Reading the interface of a nanobody against DNA polymerase III subunit beta

The starting design was a nanobody modelled against bacterial DNA polymerase III subunit beta, with its CDR3 loop and part of its framework lying across a largely hydrophobic surface. Residues are numbered sequentially along each chain, not by an antibody scheme.

Target sequence: MIELIKGNLDKIAALCRRFGVGRLEVFGSAAHGSFDPIRSDVDFLVEFLPGQAMGPWLGNYFDFKAALEELLNRRVDLVMPRAMKNPYFIAEVNRSRTQVYAA

Starting nanobody: QVQLQESGGGLVQAGGSLKLSCTASGLLSRFLAIGWFRQIARKKREFVASIEIESGITNYLDSVKGRFIISRDDAKNTLYLQMNSLKPEDTAVYYCAAVALYPPSPRSPKLGYWGQGTQVTVSS

Predicted starting complex, target first:
């Protein structure tokens, strides 16, 4: 896990609580591998808490993404685990996925 | 791979109506949710309305409830926003946004997509 994430764990946890996130994991180069500080996106798996009353799901998705992008000063991808259908993608994600936050 | 194209923006007098369209490059059934955001000048982009595709559940920003109606035509891969009783404070660039069910390719984790926006101007 890159220092950019390790150095911001408390702020990331605060955002997760604010946006009703139950679990957040990092994967790809930001978790394990050759992270490029200039070009690389930060990729997260996100599980939102059921019954979250913080406005509509679509708004919550993009607002959380934008808040992480502002905090980390780079592009962020958010993937829900149920969106992982391709077996090669699943294998790649599982190779590197590392917990960042759990409620 | 996912493309969203907005249309229907323009200039309208306060109290008037506009209908925005957002045409997706593929089936709407490939999304978890699709909806509208707006960016008022010098403000952050804000949520306006959405449909969760499988459930049909709609959600609205409180200030537009009762005035804006989101709908879809699955045969045309098109999302609509009917905007009634428009006010000058509704002036913004309106963006279509969607979250896909799965990534467009096995090597890309991107699920969130934006259109390029359409300007809505409400004159007093």
């Amino acid at each position: 896990m890159i220092e950019l994430i390790k150095g911001n764990l408390d702020k990331i946890a605060a955002l997760c609580r604010r946006f009703g996130v139950g679990r957040l994991e990092v994967f790809g180069s930001a978790a394990h591998g050759s992270f490029d500080p200039i070009r690389s996106d930060v990729d997260f798996l996100v599980e939102f808490l059921p019954g979250q009353a913080m406005g509509p799901w679509l708004g919550n998705y993009f607002d959380f993404k934008a808040a992480l992008e502002e905090l980390l000063n780079r592009r962020v991808d958010l993937v829900m685990p149920r969106a992982m259908k391709n077996p090669y993608f699943i294998a790649e994600v599982n190779r590197s996925r590392t917990q960042v936050y759990a409620a | 791979q996912v493309q969203l194209q907005e249309s229907g923006g323009g200039l309208v007098q306060a109290g008037g109506s506009l209908k925005l369209s957002c045409t997706a490059s593929g089936l709407l059934s490939r999304f978890l949710a699709i909806g509208w955001f707006r960016q008022i000048a010098r403000k952050k982009r804000e949520f306006v309305a959405s449909i969760e595709i499988e459930s049909g559940i709609t959600n609205y920003l409180d200030s537009v409830k009762g005035r804006f109606i989101i709908s879809r035509d699955d045969a045309k891969n098109t999302l609509y926003l009917q905007m009634n009783s428009l006010k000058p404070e509704d002036t913004a660039v309106y963006y279509c946004a969607a979250v896909a069910l799965y990534p467009p390719s096995p090597r890309s984790p991107k699920l969130g997509y934006w259109g390029q926006g359409t300007q809505v101007t409400v004159s007093s």

The target's Trp57, Leu58, Tyr61 and Phe62 formed a helical patch, met by the binder's Leu32 and Ala33 in CDR1, Phe37 and Trp114 in the framework, and Ala97 and Val99 in CDR3. The rest of CDR3 reached a second patch around target Val79, Ala83, Lys85 and Phe89. All structures and binding outcomes here were computed, and none was measured. Every swap was made in the binder, starting from the best design so far.

The first design, P103V in CDR3, was a better predicted binder than the start. Pro103 had rested against target Phe89 alone. Valine kept that contact, added Val79 and Ala83, and formed a backbone-to-backbone hydrogen bond with Ala83, although the binder's Pro109 lost touch with Phe89. Valine offers a branched hydrophobic side chain and the backbone NH that proline lacks, and either could have helped. The swap was carried forward.

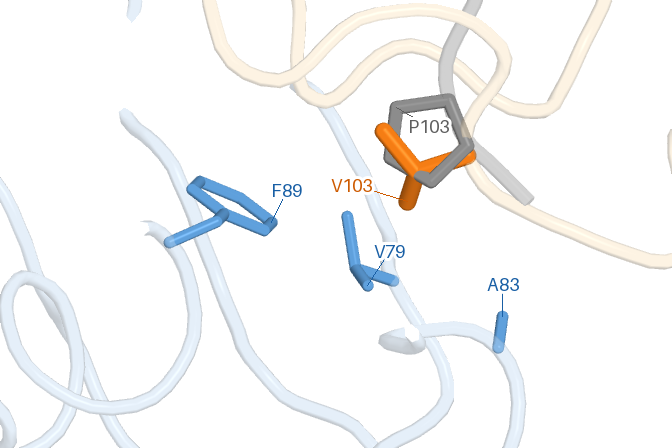
P103V beside target Val79, Ala83 and Phe89, with the old side chain gray, the new one orange and target residues blue. Each close-up shows one of several predicted models, with close polar atoms joined by dashes; the text follows the consensus of the predictions, so the two can differ.

Combining A98W, Y102G, P106I and P109V gave a far poorer predicted binder, with no reliable bound arrangement. In CDR3, Tyr102 had lain against target Ala83 and Lys85, Pro106 against Phe89 and Pro109 against Phe27, while Ala98 only grazed Leu58 and Phe62. Trading two prolines and a tyrosine for more flexible residues may have loosened the loop, but no single swap could be blamed.

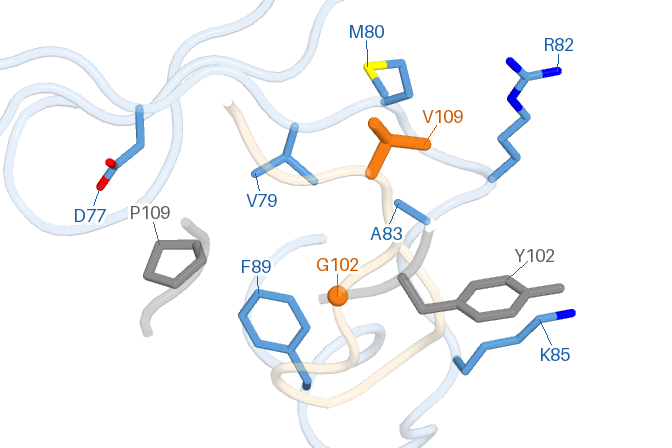
P109V and Y102G laid onto the earlier design's pose, near target Asp77, Val79, Ala83, Lys85 and Phe89.

A design with A33D, V103P, P104L and G112D was strongly disfavored by the calculation, which could not place it confidently. Restoring proline at 103 removed the side chain and backbone NH gained earlier. Ala33 had touched target Trp57, Gly112 had skimmed Tyr61 and Phe62, and Pro104 had no consistent partner. Since the start docked with Pro103, that reversal alone seemed unlikely to explain the loss.

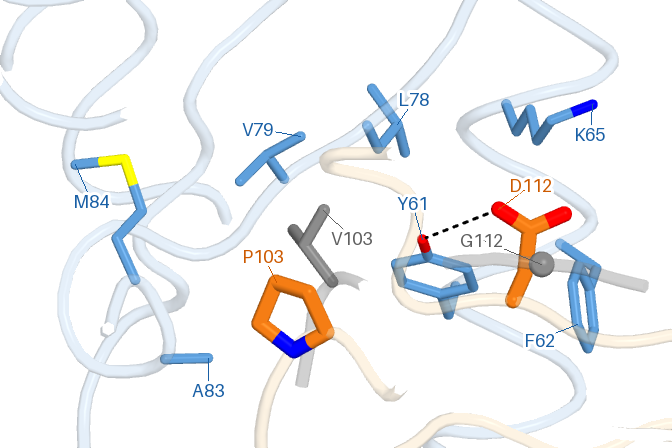
V103P and G112D with target Tyr61, Phe62, Lys65, Val79 and Ala83.

The single swap Y113K, at the end of CDR3, made a poorer predicted binder. Tyrosine and lysine alike only brushed target Phe62, and the changes lay elsewhere. The binder's Glu52 and Glu54 gained salt bridges to target Arg82 and Lys85, and its Leu32 reached Met80. However, Val103 lost both its packing and its hydrogen bond with target Ala83, and Tyr102 left Lys85. Tyr113 may have supported the loop, and the new charge pairs apparently did not compensate for its weaker seating.

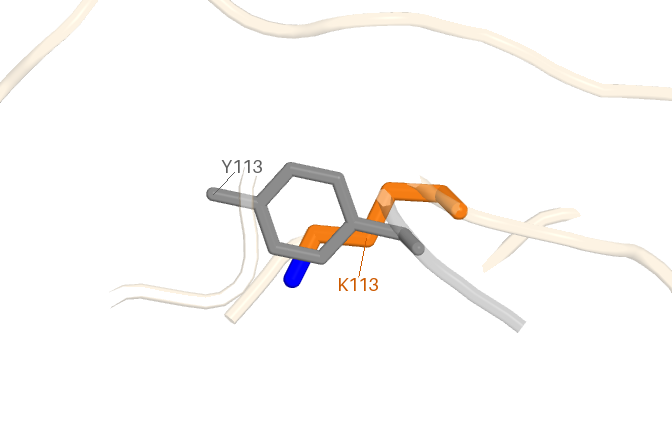
Y113K, with no target residue close enough to be drawn.

With L32N, A33S, V103P and P104V, the nanobody became a much poorer predicted binder and took a different pose. Leu32 and Ala33 had both leaned on target Trp57. Asn32 now hydrogen-bonded to the backbone of target Gly55, Trp57 and Leu58, and Ser33 to that of Trp57. Position 103 left the Ala83 patch for target Leu58, Tyr61 and Met80, while Val104 hardly reached Ala83. New hydrogen bonds were thus no guarantee of a better prediction.

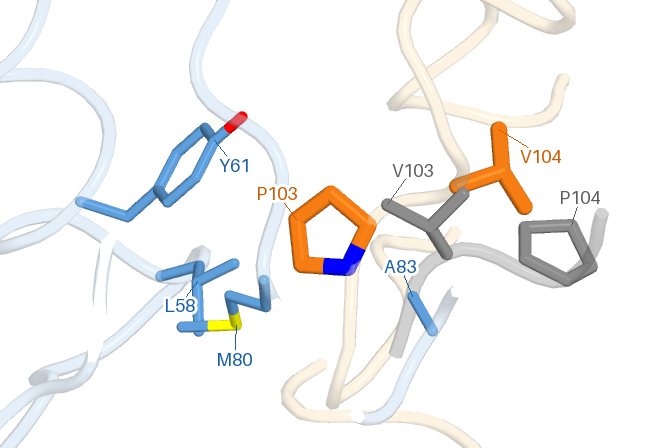
V103P and P104V, with the old binder laid onto the new pose, near target Leu58, Tyr61, Met80 and Ala83.

The calculation heavily disfavored N59Y, V99F, P106H and L111F together, and found no dependable pose. Val99 had sat among target Trp57, Leu58, Tyr61 and Phe62, and Leu111 against Val79, Met80 and Ala83. Asn59 in CDR2 had contacted target Pro56 and the Gly55 backbone, and Pro106 had touched Phe89. All four swaps introduced aromatic rings, so crowding was a plausible cause, though its location remained unknown.

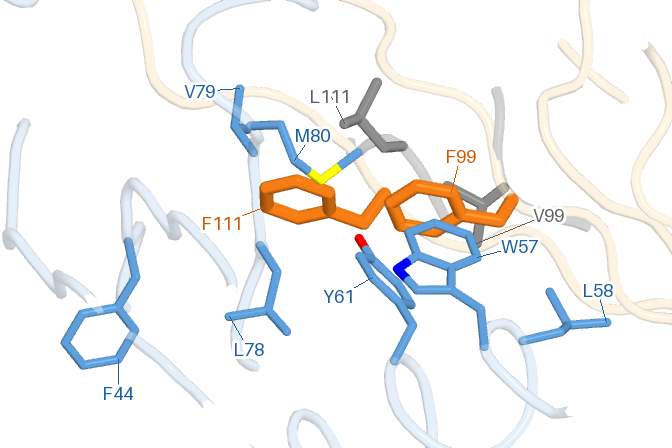
V99F and L111F laid onto the earlier design's pose, with target Trp57, Leu58, Tyr61, Val79 and Met80.

Tried alone, A33D left predicted binding about the same and was not kept. Aspartate preserved alanine's contact with target Trp57 and added Leu58. A charge was therefore tolerated at this CDR1 position, and this swap by itself did not account for the earlier four-swap design that contained it.

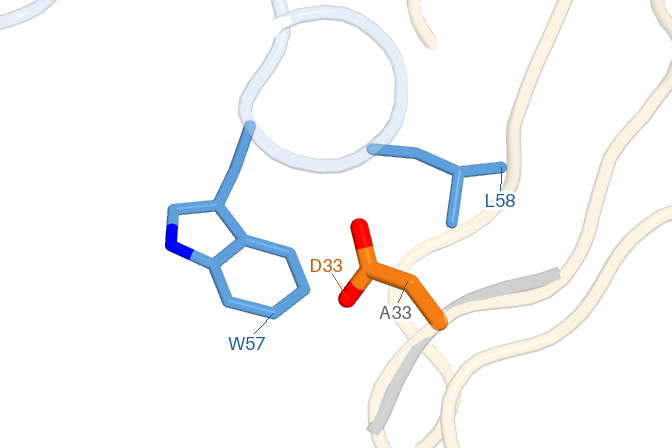
A33D beside target Trp57 and Leu58.

Next came L32Y, A33R, L101K and G112D, which together were favored by the calculation. Gly112 had scarcely met the target, whereas Asp112 packed against its Phe62 and Lys65 and formed a salt bridge with Lys65, despite the like charge of target Asp77 nearby. Arg33 added target Leu58 to the Trp57 contact, Tyr32 stayed on Trp57, and Lys101, like the leucine before it, only grazed Ala83. The salt bridge was an attractive explanation, but the gain belonged to the group. All four swaps were carried forward into the new best design so far.

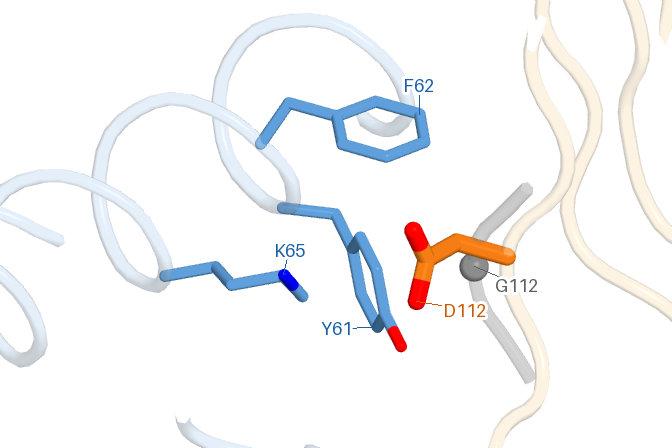
G112D with target Tyr61, Phe62 and Lys65.

Y102W produced a far poorer predicted binder that no longer docked with confidence. Tyrosine had packed against target Ala83 and Lys85. Tryptophan is also aromatic, but its larger double ring may not have fitted there or may have bent CDR3 out of shape.

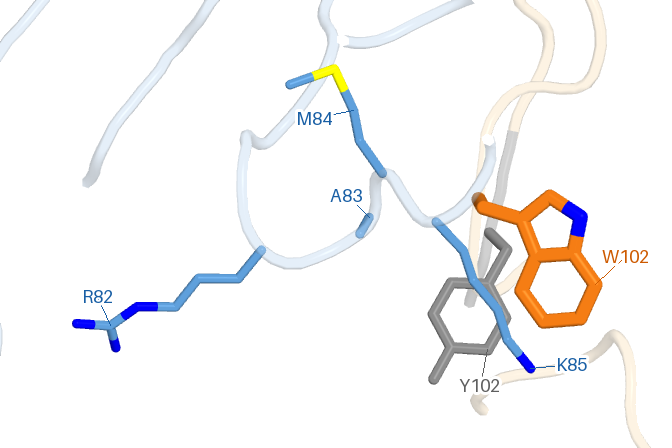
Y102W near target Arg82, Ala83, Met84 and Lys85.

R33D was sharply disfavored by the calculation. Aspartate kept arginine's contacts with target Trp57 and Leu58 and added hydrogen bonds to their backbone. The binder's Pro109 moved from target Asp77 to Phe89, and its Asp112 gained Tyr61. These contacts did not explain the drop. Aspartate had matched alanine earlier, so either arginine contributed something both lacked, or the other three swaps had made an acid here less welcome.

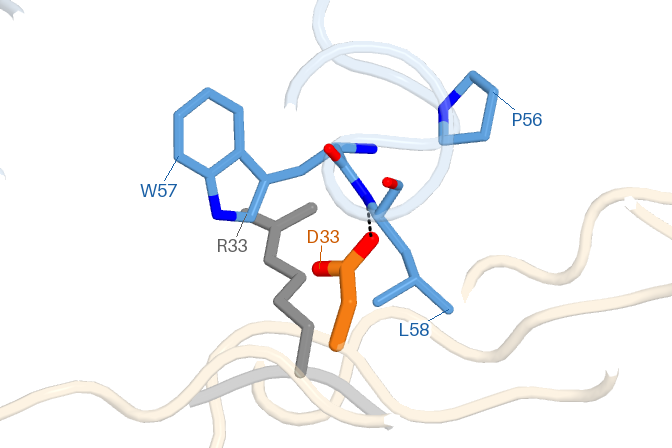
R33D with target Pro56, Trp57 and Leu58.

The swap L111I gave a much poorer predicted binder, without a trustworthy pose. Leucine had nestled against target Val79, Met80 and Ala83. Isoleucine has the same size and similar hydrophobicity but branches closer to the backbone, which suggested that shape mattered at this CDR3 position.

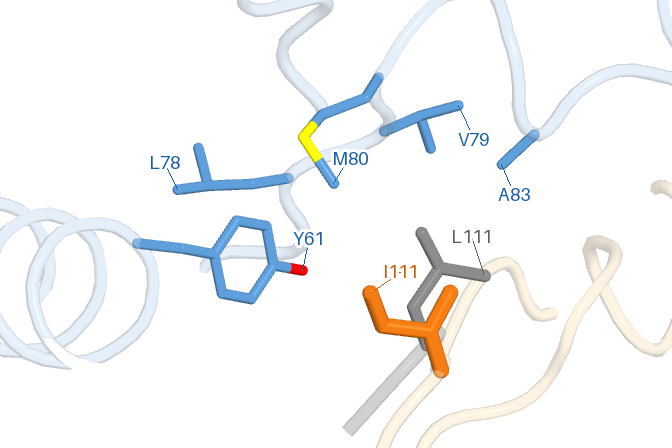
L111I among target Tyr61, Leu78, Val79, Met80 and Ala83.

A design bearing I34F, K101M, P109R and D112L was also strongly disfavored and could not be placed reliably. Leucine at 112 could not form the salt bridge to target Lys65, and arginine replaced a compact proline that had rested on target Phe27 and Asp77. Ile34 and Lys101 had been marginal contacts. The lost charge pair or an altered loop could have contributed, but the effects were not separable.

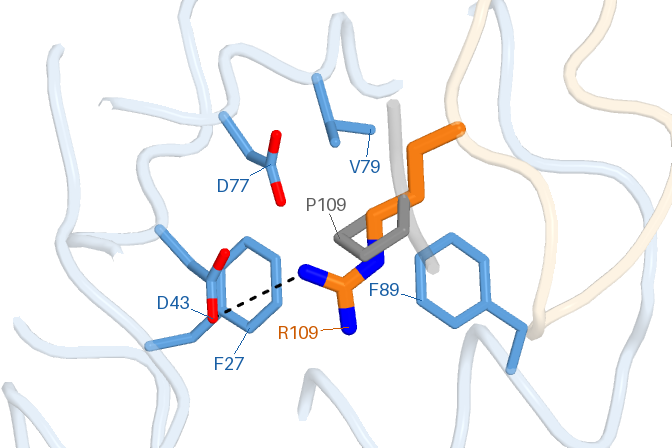
P109R near target Phe27, Asp43, Asp77, Val79 and Phe89.

N59G, K101R, Y102F and V103S together yielded a far poorer predicted binder. Gly59 gave up target Pro56, Arg101 remained peripheral, and Phe102 kept tyrosine's contacts. Ser103 retained the backbone hydrogen bond to target Ala83 and the contact with Phe89, but no longer packed on Ala83. The binder's Arg33 and Leu111 lost target Leu58 and Met80 respectively, while Tyr32 gained Met80. The backbone bond was not enough to rescue this design, perhaps because hydrophobic packing had thinned in several places.

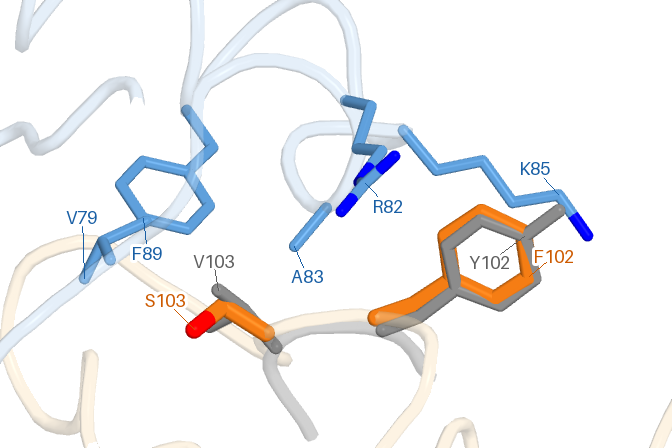
Y102F and V103S with target Val79, Arg82, Ala83, Lys85 and Phe89.

Y32L, restoring the original residue, was neither favored nor disfavored to any clear degree, and tyrosine stayed. Both side chains lay against target Trp57. Either seemed able to cover that ring, so L32Y had probably added little to the earlier gain.

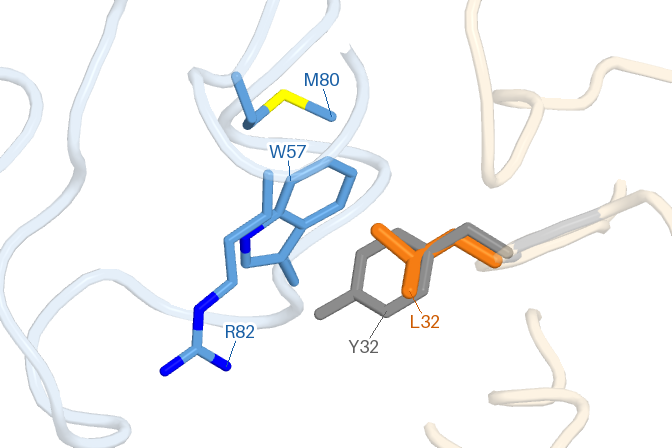
Y32L beside target Trp57, Met80 and Arg82.

Predicted binding was far poorer with Y32F, V99T, Y102I and L111H, and no convincing pose emerged. Threonine and histidine brought polar groups to where Val99 had met the target's helical patch and Leu111 its Val79 and Met80. Isoleucine removed the ring beside target Ala83 and Lys85, while phenylalanine was a mild change next to Trp57. Burying polar atoms without partners is costly and may have contributed.

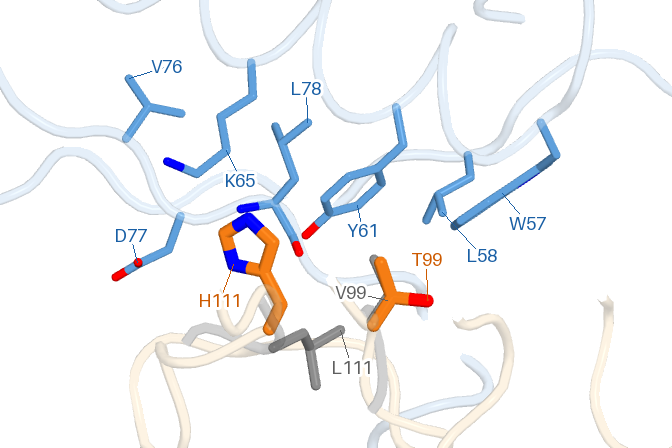
V99T and L111H laid onto the earlier design's pose, near target Trp57, Leu58, Tyr61, Asp77 and Leu78.

The set Y32N, A97R, A98G and P109A was heavily disfavored, and the nanobody shifted on the target. Asn32 let go of target Trp57, Gly98 made no lasting contact, and Ala109 kept Asp77 but lost Phe27. Where Ala97 had met target Phe62, Arg97 lay against Trp57. The binder's Phe37 slid from Leu58 and Gly59 to Trp57, and its Arg33 from Leu58 to Pro56. A long, charged side chain at 97 may have displaced the binder, though it was not tested alone.

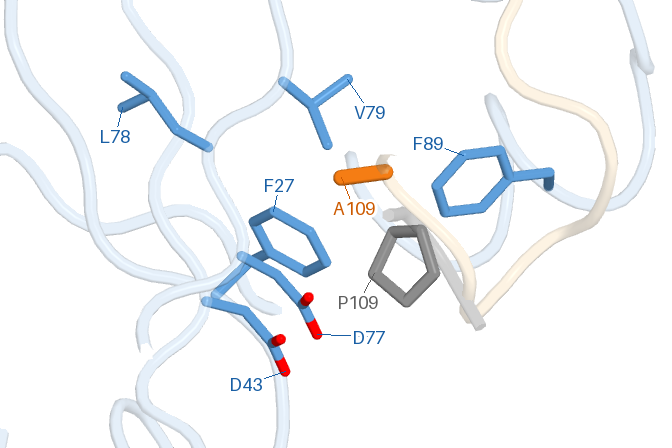
P109A with target Phe27, Asp43, Asp77, Val79 and Phe89.

The best design overall carried P103V, L32Y, A33R, L101K and G112D. It was a far better predicted binder than the start, with a confidently modelled interface.

Final nanobody: QVQLQESGGGLVQAGGSLKLSCTASGLLSRFYRIGWFRQIARKKREFVASIEIESGITNYLDSVKGRFIISRDDAKNTLYLQMNSLKPEDTAVYYCAAVAKYVPSPRSPKLDYWGQGTQVTVSS

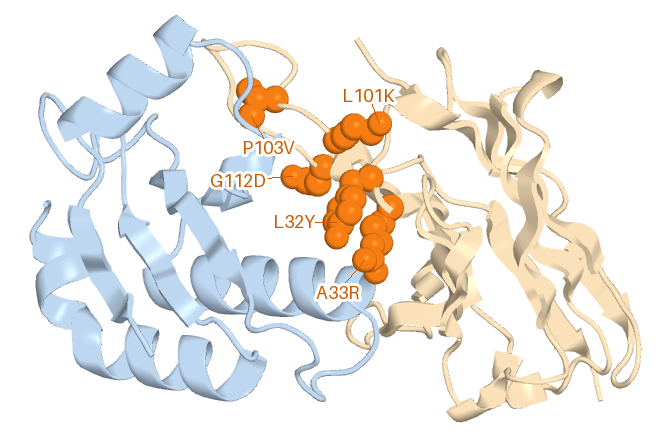
The final complex, with the target pale blue, the binder pale orange and side chains that differ from the start as orange spheres.

The predictions favored close hydrophobic coverage of both target patches. Trp57, Leu58, Tyr61 and Phe62 were met by the binder's framework aromatics, small Ala97 and compact Val99, with leucine or tyrosine at 32 and arginine preferred to aspartate at 33. The patch from target Val79 to Phe89 favored leucine at binder position 111, tyrosine at 102, and valine at 103 with its backbone NH free to reach Ala83. Asp112 opposite target Lys65 belonged to the best combination, though it was never tested alone.

The single swaps to avoid were isoleucine at 111, tryptophan at 102, lysine at 113 and aspartate in place of Arg33. Combinations that put bulky or polar side chains at 97, 99 or 111, or replaced the CDR3 prolines at 104, 106 or 109, were also disfavored. Extra hydrogen bonds and salt bridges did not improve the prediction when CDR3 lost its seating.